Designing a nanobody against a (2Fe-2S)-binding protein

How do you grip a surface that changes its chemistry from one side to the other? Our target, a (2Fe-2S)-binding protein from Polyangiales, presents a loop rich in cysteine, serine and alanine beside a helical stretch that mixes aspartates with small hydrophobic residues. A binder has to cover the greasy parts while compensating the polar groups for the water they lose.

Here is the target: MPEITFESHDGSQKKTVNAPDGGALADLIDDNSAPIPFSCRSASCATCHIEVLQGEDLLLPPEEDEKDVLDAVLSAPPRFRLACCAKLRPGDGKVTVRAQNEY

And here is our starting nanobody: QVQLQESGGGLVQPGGSLTLSCAASGYTDSIFLMGWFRQAPGKENEGVAAIMLDYGRTTYADSVKGRFTISRDNAKDTVYLRMNSLKPEDTAIYYCASYKGLEGTHRHERYWGQGTQVTVSS

Modelled complex:
């Protein structure tokens, strides 16, 4: 099962989720009240900007729309992702991500 | 459909200042990100600064940090790039970009302005 830890921007809040079937990070964040800001009601993905501190290869590669937004905010995969676009592979391992925006 | 109109470019001496503006018009409701890119002759296009409209968070290229400031007006339809301490290497065509979200998806439409020339020369 992959284990994913979501950290707030300043690192003061953390939420660890076991996701044996993988899944969209947006769903994991919403279902578990993880400390990653994002607008789940809009197509806006820049709010959910995250740094991948551990386990980059456990996330599916970004698609073109995600890459465009990352480029606009002067960042790049695989170290930086948009949580609303990212998907966790099923299987074993640990992933840690940290929000780049504050609430 | 979004139209972007840049203004504020020009010729300035090294150490001088300029403020660029970019006014968005049309169907602007879902714009979530606006930013500036630049392209010098013979160089690749590069990001300069961006502002995330929902949270106001800004990002800057390392080469402009401390000298350039991106901001927006209260209506979020216009963004500004205040450029201080200009150097000859800042000479480029500056392009405004806007990113409009498509509701219910993770997709966006990207719109570009026509560009405004900034020349830093003695």
């Amino acid at each position: 099962m992959p284990e994913i830890t979501f950290e707030s921007h300043d690192g003061s809040q953390k939420k660890t989720v076991n996701a044996p079937d993988g899944g969209a990070l947006a769903d994991l964040i919403d279902d578990n009240s993880a400390p990653i800001p994002f607008s789940c009601r809009s197509a806006s993905c820049a709010t959910c900007h995250i740094e991948v501190l551990q386990g980059e290869d456990l996330l599916l590669p970004p698609e073109e729309d995600e890459k465009d937004v990352l480029d606009a905010v002067l960042s790049a995969p695989p170290r930086f992702r948009l949580a609303c676009c990212a998907k966790l592979r099923p299987g074993d391992g640990k992933v840690t991500v940290r929000a780049q925006n504050e609430y | 459909q979004v139209q972007l109109q840049e203004s504020g470019g020009g010729l300035v001496q090294p150490g001088g200042s300029l403020t660029l503006s970019c006014a968005a018009s049309g169907y602007t409701d879902s714009i979530f990100l606006m930013g500036w890119f630049r392209q010098a002759p013979g160089k690749e296009n590069e990001g300069v600064a961006a502002i995330m409209l929902d949270y106001g968070r800004t990002t800057y290229a390392d080469s402009v940090k401390g000298r350039f400031t991106i901001s927006r007006d209260n209506a979020k339809d216009t963004v500004y790039l205040r450029m201080n301490s200009l150097k000859p290497e800042d000479t480029a065509i500056y392009y405004c970009a806007s990113y409009k979200g498509l509701e219910g998806t993770h997709r966006h439409e990207r719109y570009w302005g026509q560009g405004t020339q900034v020349t830093v020369s003695s």

Numbering runs sequentially along each chain, not by an antibody scheme. At the outset, the nanobody's CDR1 and CDR2 loops lie against target residues including A46 and V73, while CDR3 reaches target D65 and D68. Every structure and outcome here is computed, not measured. Each candidate is made from, and compared with, the best design so far, which I call the baseline.

1. We begin with A50→I in CDR2, where alanine only grazes target A72 and V73. The resulting nanobody is predicted to be a looser binder than the baseline. No reliable pose emerges, so I can only suggest that a branched side chain is too bulky here.

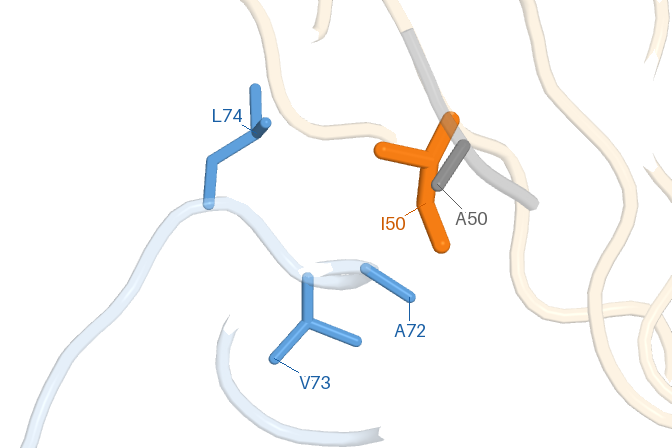
A50→I beside target A72, V73 and L74, with the old side chain gray, the new one orange and target residues blue. Here and below, any dashes link polar atoms that lie close in one sampled model; the text counts only contacts that most of the models share.

2. Next is L102→D in CDR3, where leucine brushes target A43. The predicted consequence is preserved binding, and we keep the baseline. Aspartate merely skims target S44, apparently finding no partner for its charge.

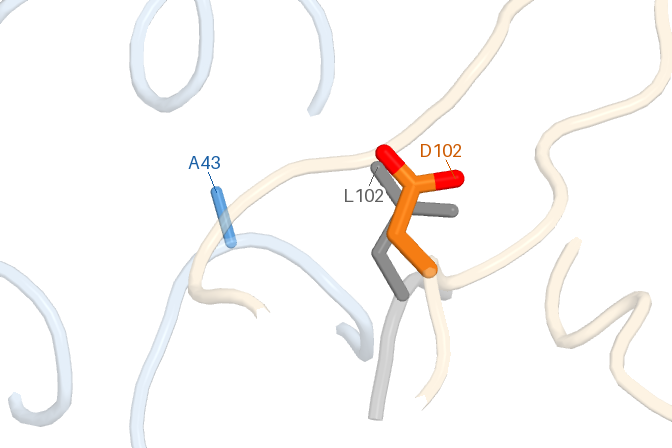
L102→D beside target A43.

3. L102→Q replaces the same leucine, at the edge of target A43, with a neutral polar residue. When you put it in, modelled affinity holds, and the baseline stays. Glutamine makes no lasting contact, which again suggests that this side chain matters little.

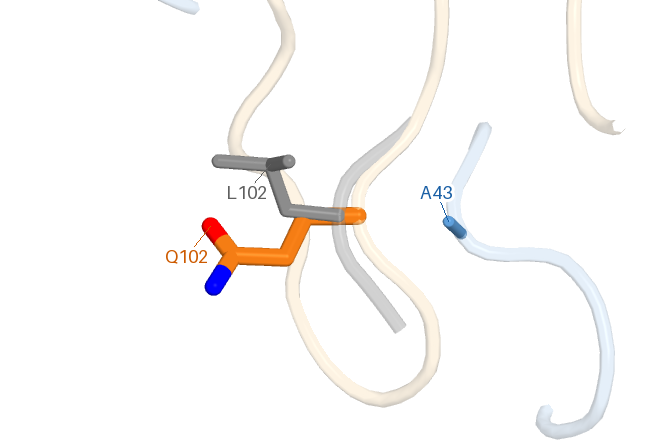
L102→Q beside target A43.

4. Now take G101→P with E103→R in CDR3. Both old residues lightly touch target A43, and the glutamate also grazes target R41. This variant is expected to bind more strongly, and it becomes the baseline. Proline rests against target S44, as binder Y99 now does, while arginine finds no steady partner. Proline may stiffen the loop in a useful shape, though this pair alone cannot assign credit.

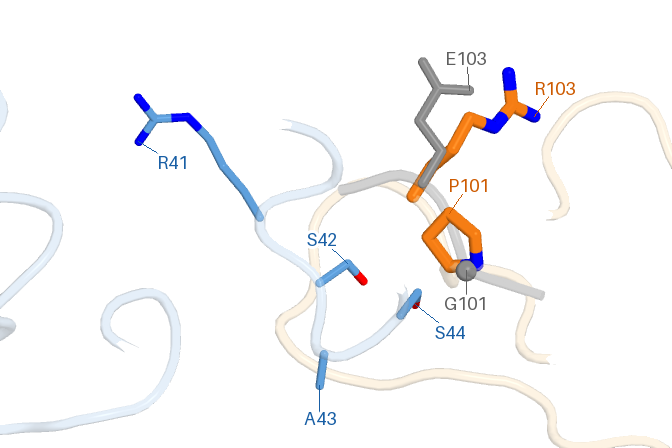
G101→P and E103→R with target R41, S42, A43 and S44.

5. P101→G takes that proline off target S44 while retaining binder R103. The computed effect on binding is negative. Glycine only skims target S42 and A43, and binder Y99 loses target S44. This isolates a contribution from proline, plausibly through packing and rigidity, and we keep it.

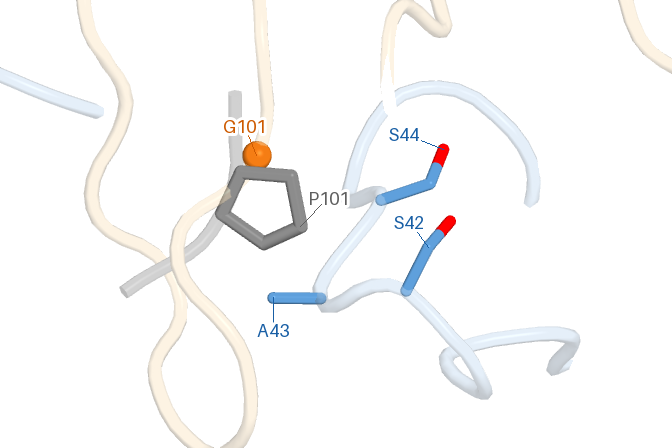
P101→G with target S42, A43 and S44.

6. F32→R in CDR1 comes with Y55→K in CDR2. The phenylalanine lies against target C40 and C45, the tyrosine against target T47. Given these mutations, we would expect essentially unaltered binding, so neither is adopted. Arginine retains target C45, and lysine hydrogen-bonds to the backbone of target Y103, perhaps offsetting bonds that CDR3 loses to target S42.

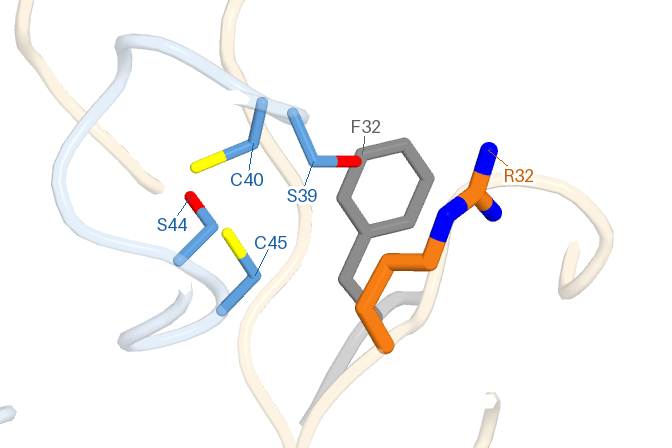
F32→R with target S39, C40, S44 and C45.

7. Consider H106→Q with H108→F in CDR3. Binder H106 hydrogen-bonds to the target backbone at R41 and C84; binder H108 does so at A43, and also contacts target D65 and D68. The result is a looser binder in the prediction. Phenylalanine reaches a broad patch including target V69, L82 and C85, while glutamine hardly engages. The added hydrophobic contact apparently cannot repay the lost histidine hydrogen bonds.

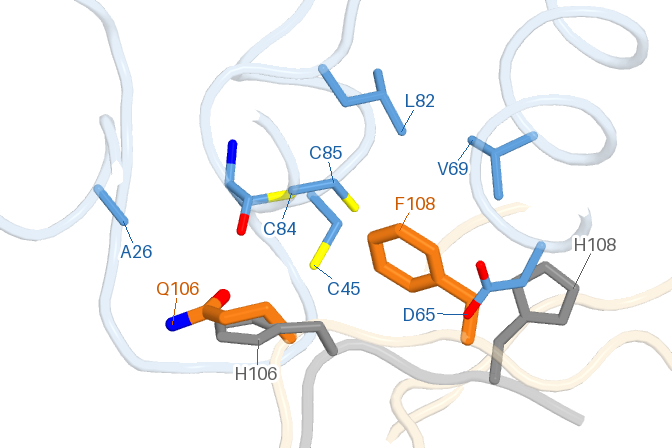
H106→Q and H108→F with target C45, D65, V69, L82, C84 and C85.

8. R107→F and R110→T replace CDR3 arginines that form salt bridges with target D65 and D68, respectively. The modelled consequence is weakened binding. Phenylalanine still leans on target D65, but threonine scarcely reaches target D68. Lost charge pairing is a likely cause, though we cannot separate the positions.

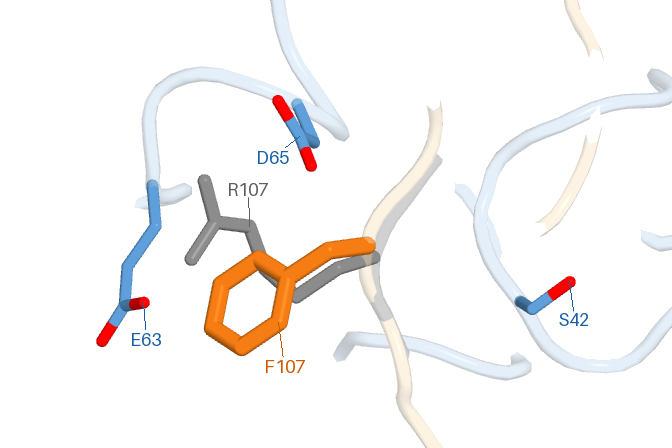
R107→F with target S42, E63 and D65.

9. Here Y99→T accompanies H108→K. The CDR3 tyrosine spans target S44, D68, V69 and A72, and the histidine links target A43 to the helical aspartates. When you put both mutations in, predicted affinity falls sharply. There is no trustworthy pose to inspect, but both old residues bridge loop and helix, which their replacements may be unable to do.

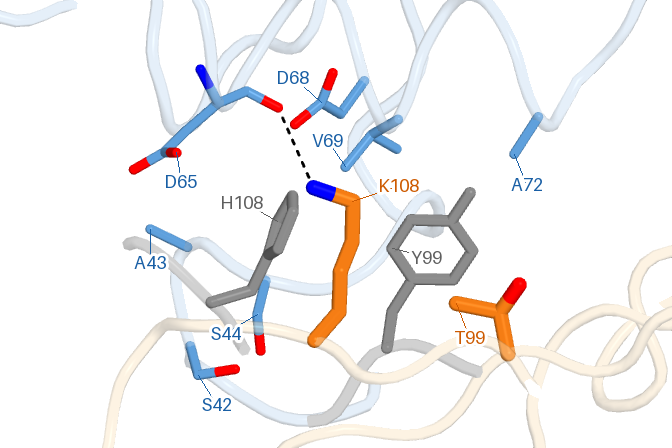
Y99→T and H108→K with target A43, S44, D65, D68, V69 and A72.

10. Y55→I with Y99→T replaces the tyrosine on target T47 and the one stretching from target S44 to A72. This variant is expected to bind far more weakly than the baseline, and it cannot be placed with confidence. Suspicion falls on Y99→T, shared with the previous candidate, although neither tests it alone.

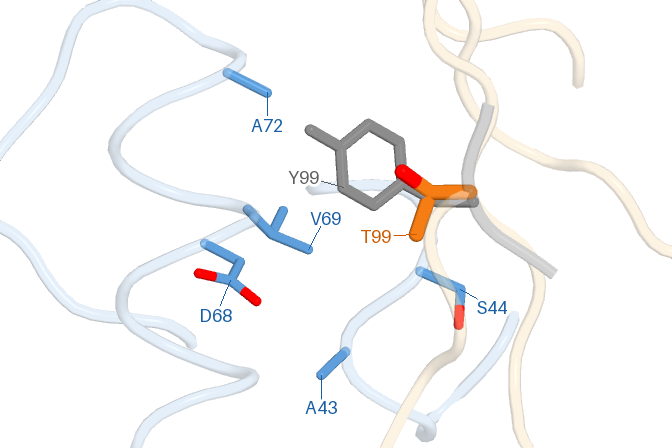
Y99→T, laid onto the earlier design's pose, with target A43, S44, D68, V69 and A72.

11. Y99→M changes only that tyrosine, with its contacts to target S44, D68, V69 and A72. The predicted effect on binding is negative. Methionine keeps the helix contacts but loses target S44, and binder F37, A50 and T59 lose packing on target A72 or V73. The broad, rigid ring probably seats the nanobody in a way that neither methionine nor threonine can.

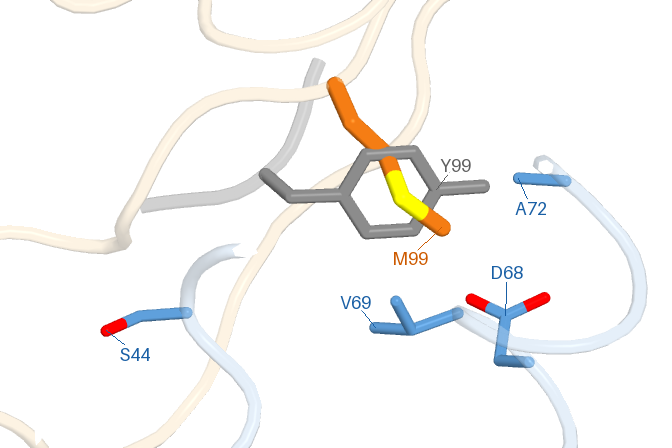
Y99→M with target S44, D68, V69 and A72.

12. In CDR2, M52→E puts a charge where methionine rests against target A46, T47 and N101. Given this mutation, the model expects improved binding, and we have a new baseline. Glutamate hydrogen-bonds to the backbone of target A46 and T47, and binder R57 gains a bond to target T47. Backbone NH groups are natural partners for a carboxylate, which seems to outweigh the bonds CDR3 loses to target S42.

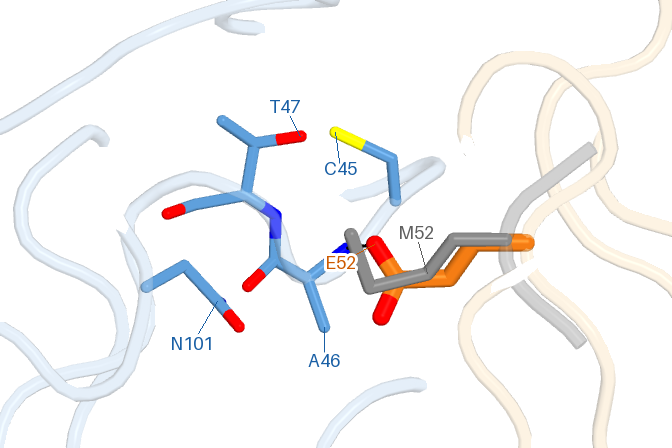
M52→E with target C45, A46, T47 and N101.

13. F32→W enlarges the ring on target C40 and C45, while E52→T shortens the residue bonded to target A46 and T47. This candidate is computed to be a looser binder. Tryptophan spreads onto target S39 and S44, but threonine only brushes target C45. The missing bonds to the backbone are my likeliest explanation, though tryptophan may contribute.

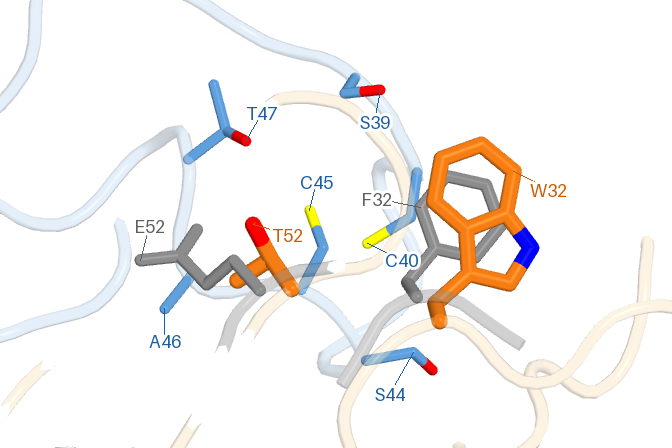
F32→W and E52→T with target S39, C40, S44, C45, A46 and T47.

14. E52→V alone replaces the glutamate that holds the target backbone at A46 and T47. The expected consequence is weakened binding. Valine makes only glancing contact, and binder R57 loses its bond to target T47. Methionine, threonine and valine all lack a carboxylate, which supports that group as the useful feature.

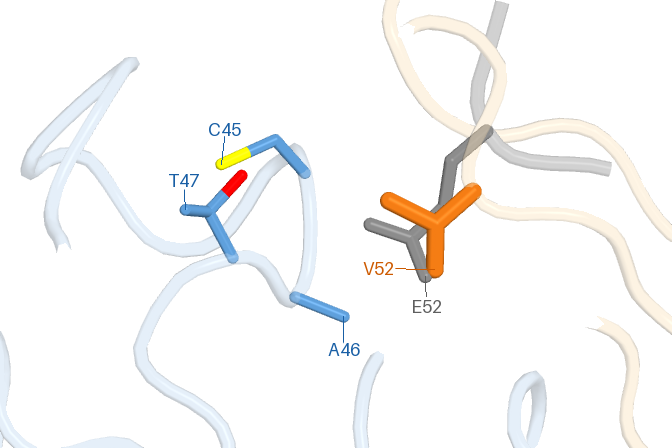
E52→V with target C45, A46 and T47.

15. Now we pair S30→G with R107→L. The CDR1 serine has no steady target contact, and the arginine forms a salt bridge with target D65. When you make both mutations, predicted affinity rises, and both enter the baseline. Glycine stays out of contact, leucine lies against target D65, and the backbones of binder L107 and T105 hydrogen-bond to target S42. CDR3 may settle better, though neither mutation is isolated. That salt bridge looks dispensable, which casts suspicion on R110→T in candidate 8.

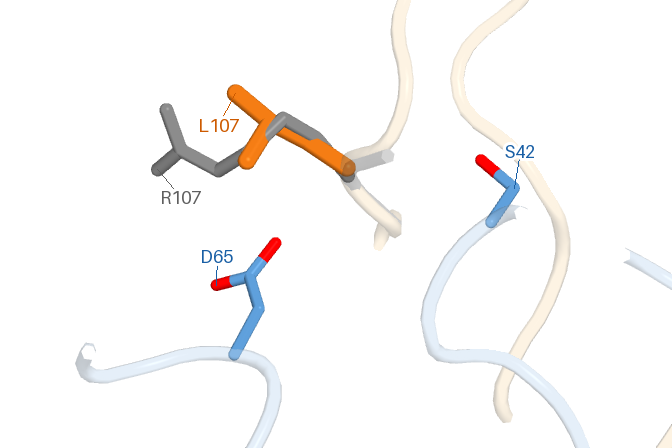
R107→L with target S42 and D65.

16. P101→R and H108→R replace the proline on target S42 and S44 and the histidine bonded to target A43, D65 and D68. This variant is predicted to bind far more weakly than the baseline. No dependable pose results. Even beside an acidic helix, long arginines may fit poorly where compact rings sat.

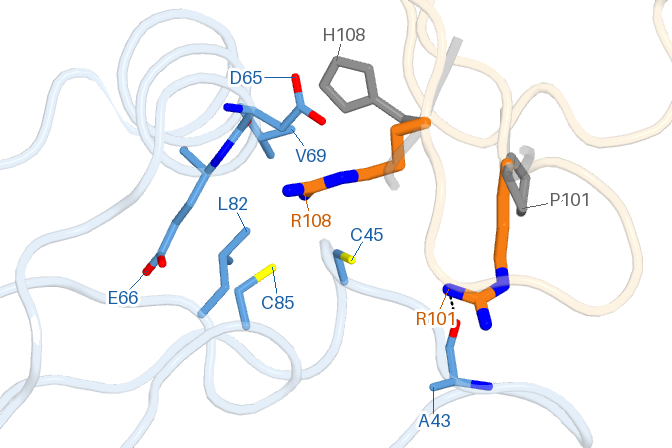
P101→R and H108→R with target A43, C45, D65, E66 and V69.

17. With H106→R and L107→Y, we change the histidine bonded to the backbone of target R41 and the leucine contacting target S42 and D65. The modelled effect on binding is negative. Tyrosine keeps leucine's contacts, while arginine trades the hydrogen bond for a salt bridge with target E63, close to the positive target K87. That repulsion, along with bonds lost to target S44 and T47, may explain the decline.

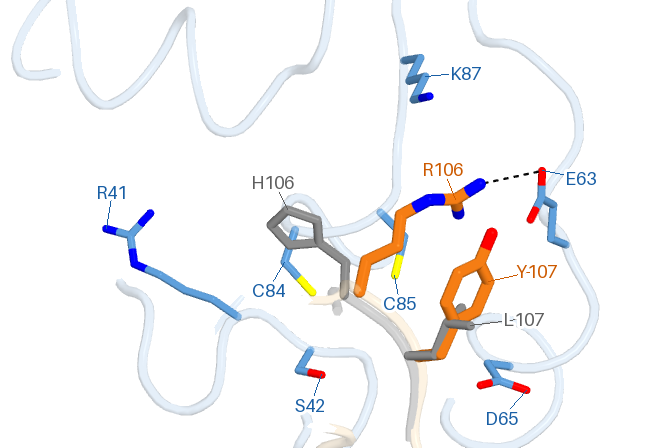
H106→R and L107→Y with target R41, S42, E63, D65 and K87.

18. A50→S comes with T105→A. The alanine sits against target V73, and the CDR3 threonine's backbone bonds to target S42. Given this pair, we would expect greatly diminished binding. Without a credible pose, the cause is unclear: serine may be too polar beside valine, or threonine may help shape its loop.

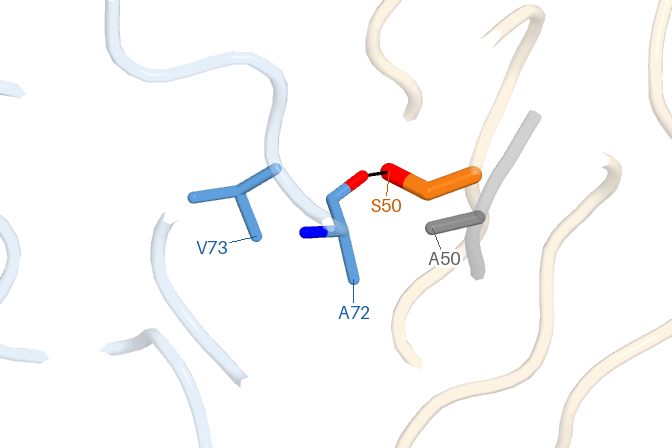
A50→S with target A72 and V73.

19. L33→A in CDR1 and T59→M in CDR2 alter residues that both touch target V73, with the threonine also meeting target L74. The resulting nanobody is predicted to be a far looser binder. Its placement is uncertain, but alanine could leave a cavity, and methionine could crowd the same patch.

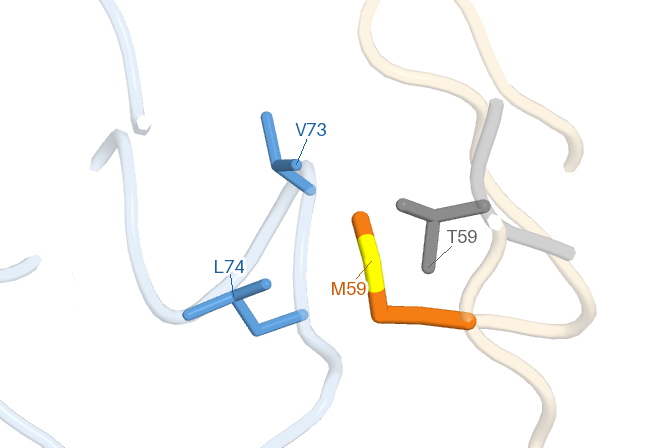
T59→M with target V73 and L74.

The best design is therefore candidate 15, carrying S30→G, M52→E, G101→P, E103→R and R107→L. It is predicted to bind far better than the start, through a confidently modelled interface.

Its sequence is: QVQLQESGGGLVQPGGSLTLSCAASGYTDGIFLMGWFRQAPGKENEGVAAIELDYGRTTYADSVKGRFTISRDNAKDTVYLRMNSLKPEDTAIYYCASYKPLRGTHLHERYWGQGTQVTVSS

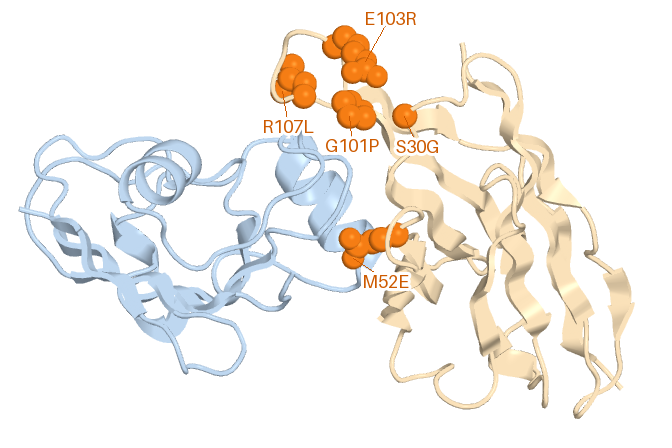
The final complex, with the target pale blue, the binder pale orange and side chains that differ from the start as orange spheres.

So what does this target want? Along its cysteine-rich loop, the predictions favor partners for the backbone: binder E52 for target A46 and T47, and binder H106 and H108 for target R41 and A43. They favor proline at binder position 101, and tyrosine at 99 to span loop and helix. Around target V73, they favor the close fit of binder L33, A50 and T59, and at target D68, the positive charge of binder R110. Apart from A50, those last assignments rest on paired mutations, as do those of the histidines.

Binder position 102 appears tolerant of polar side chains, and position 107 can do without a charge. The predictions argue against adding bulk at binder position 50, removing the carboxylate at 52 or the ring at 99, and swapping the compact CDR3 rings for long, positive side chains just because the target has acids nearby.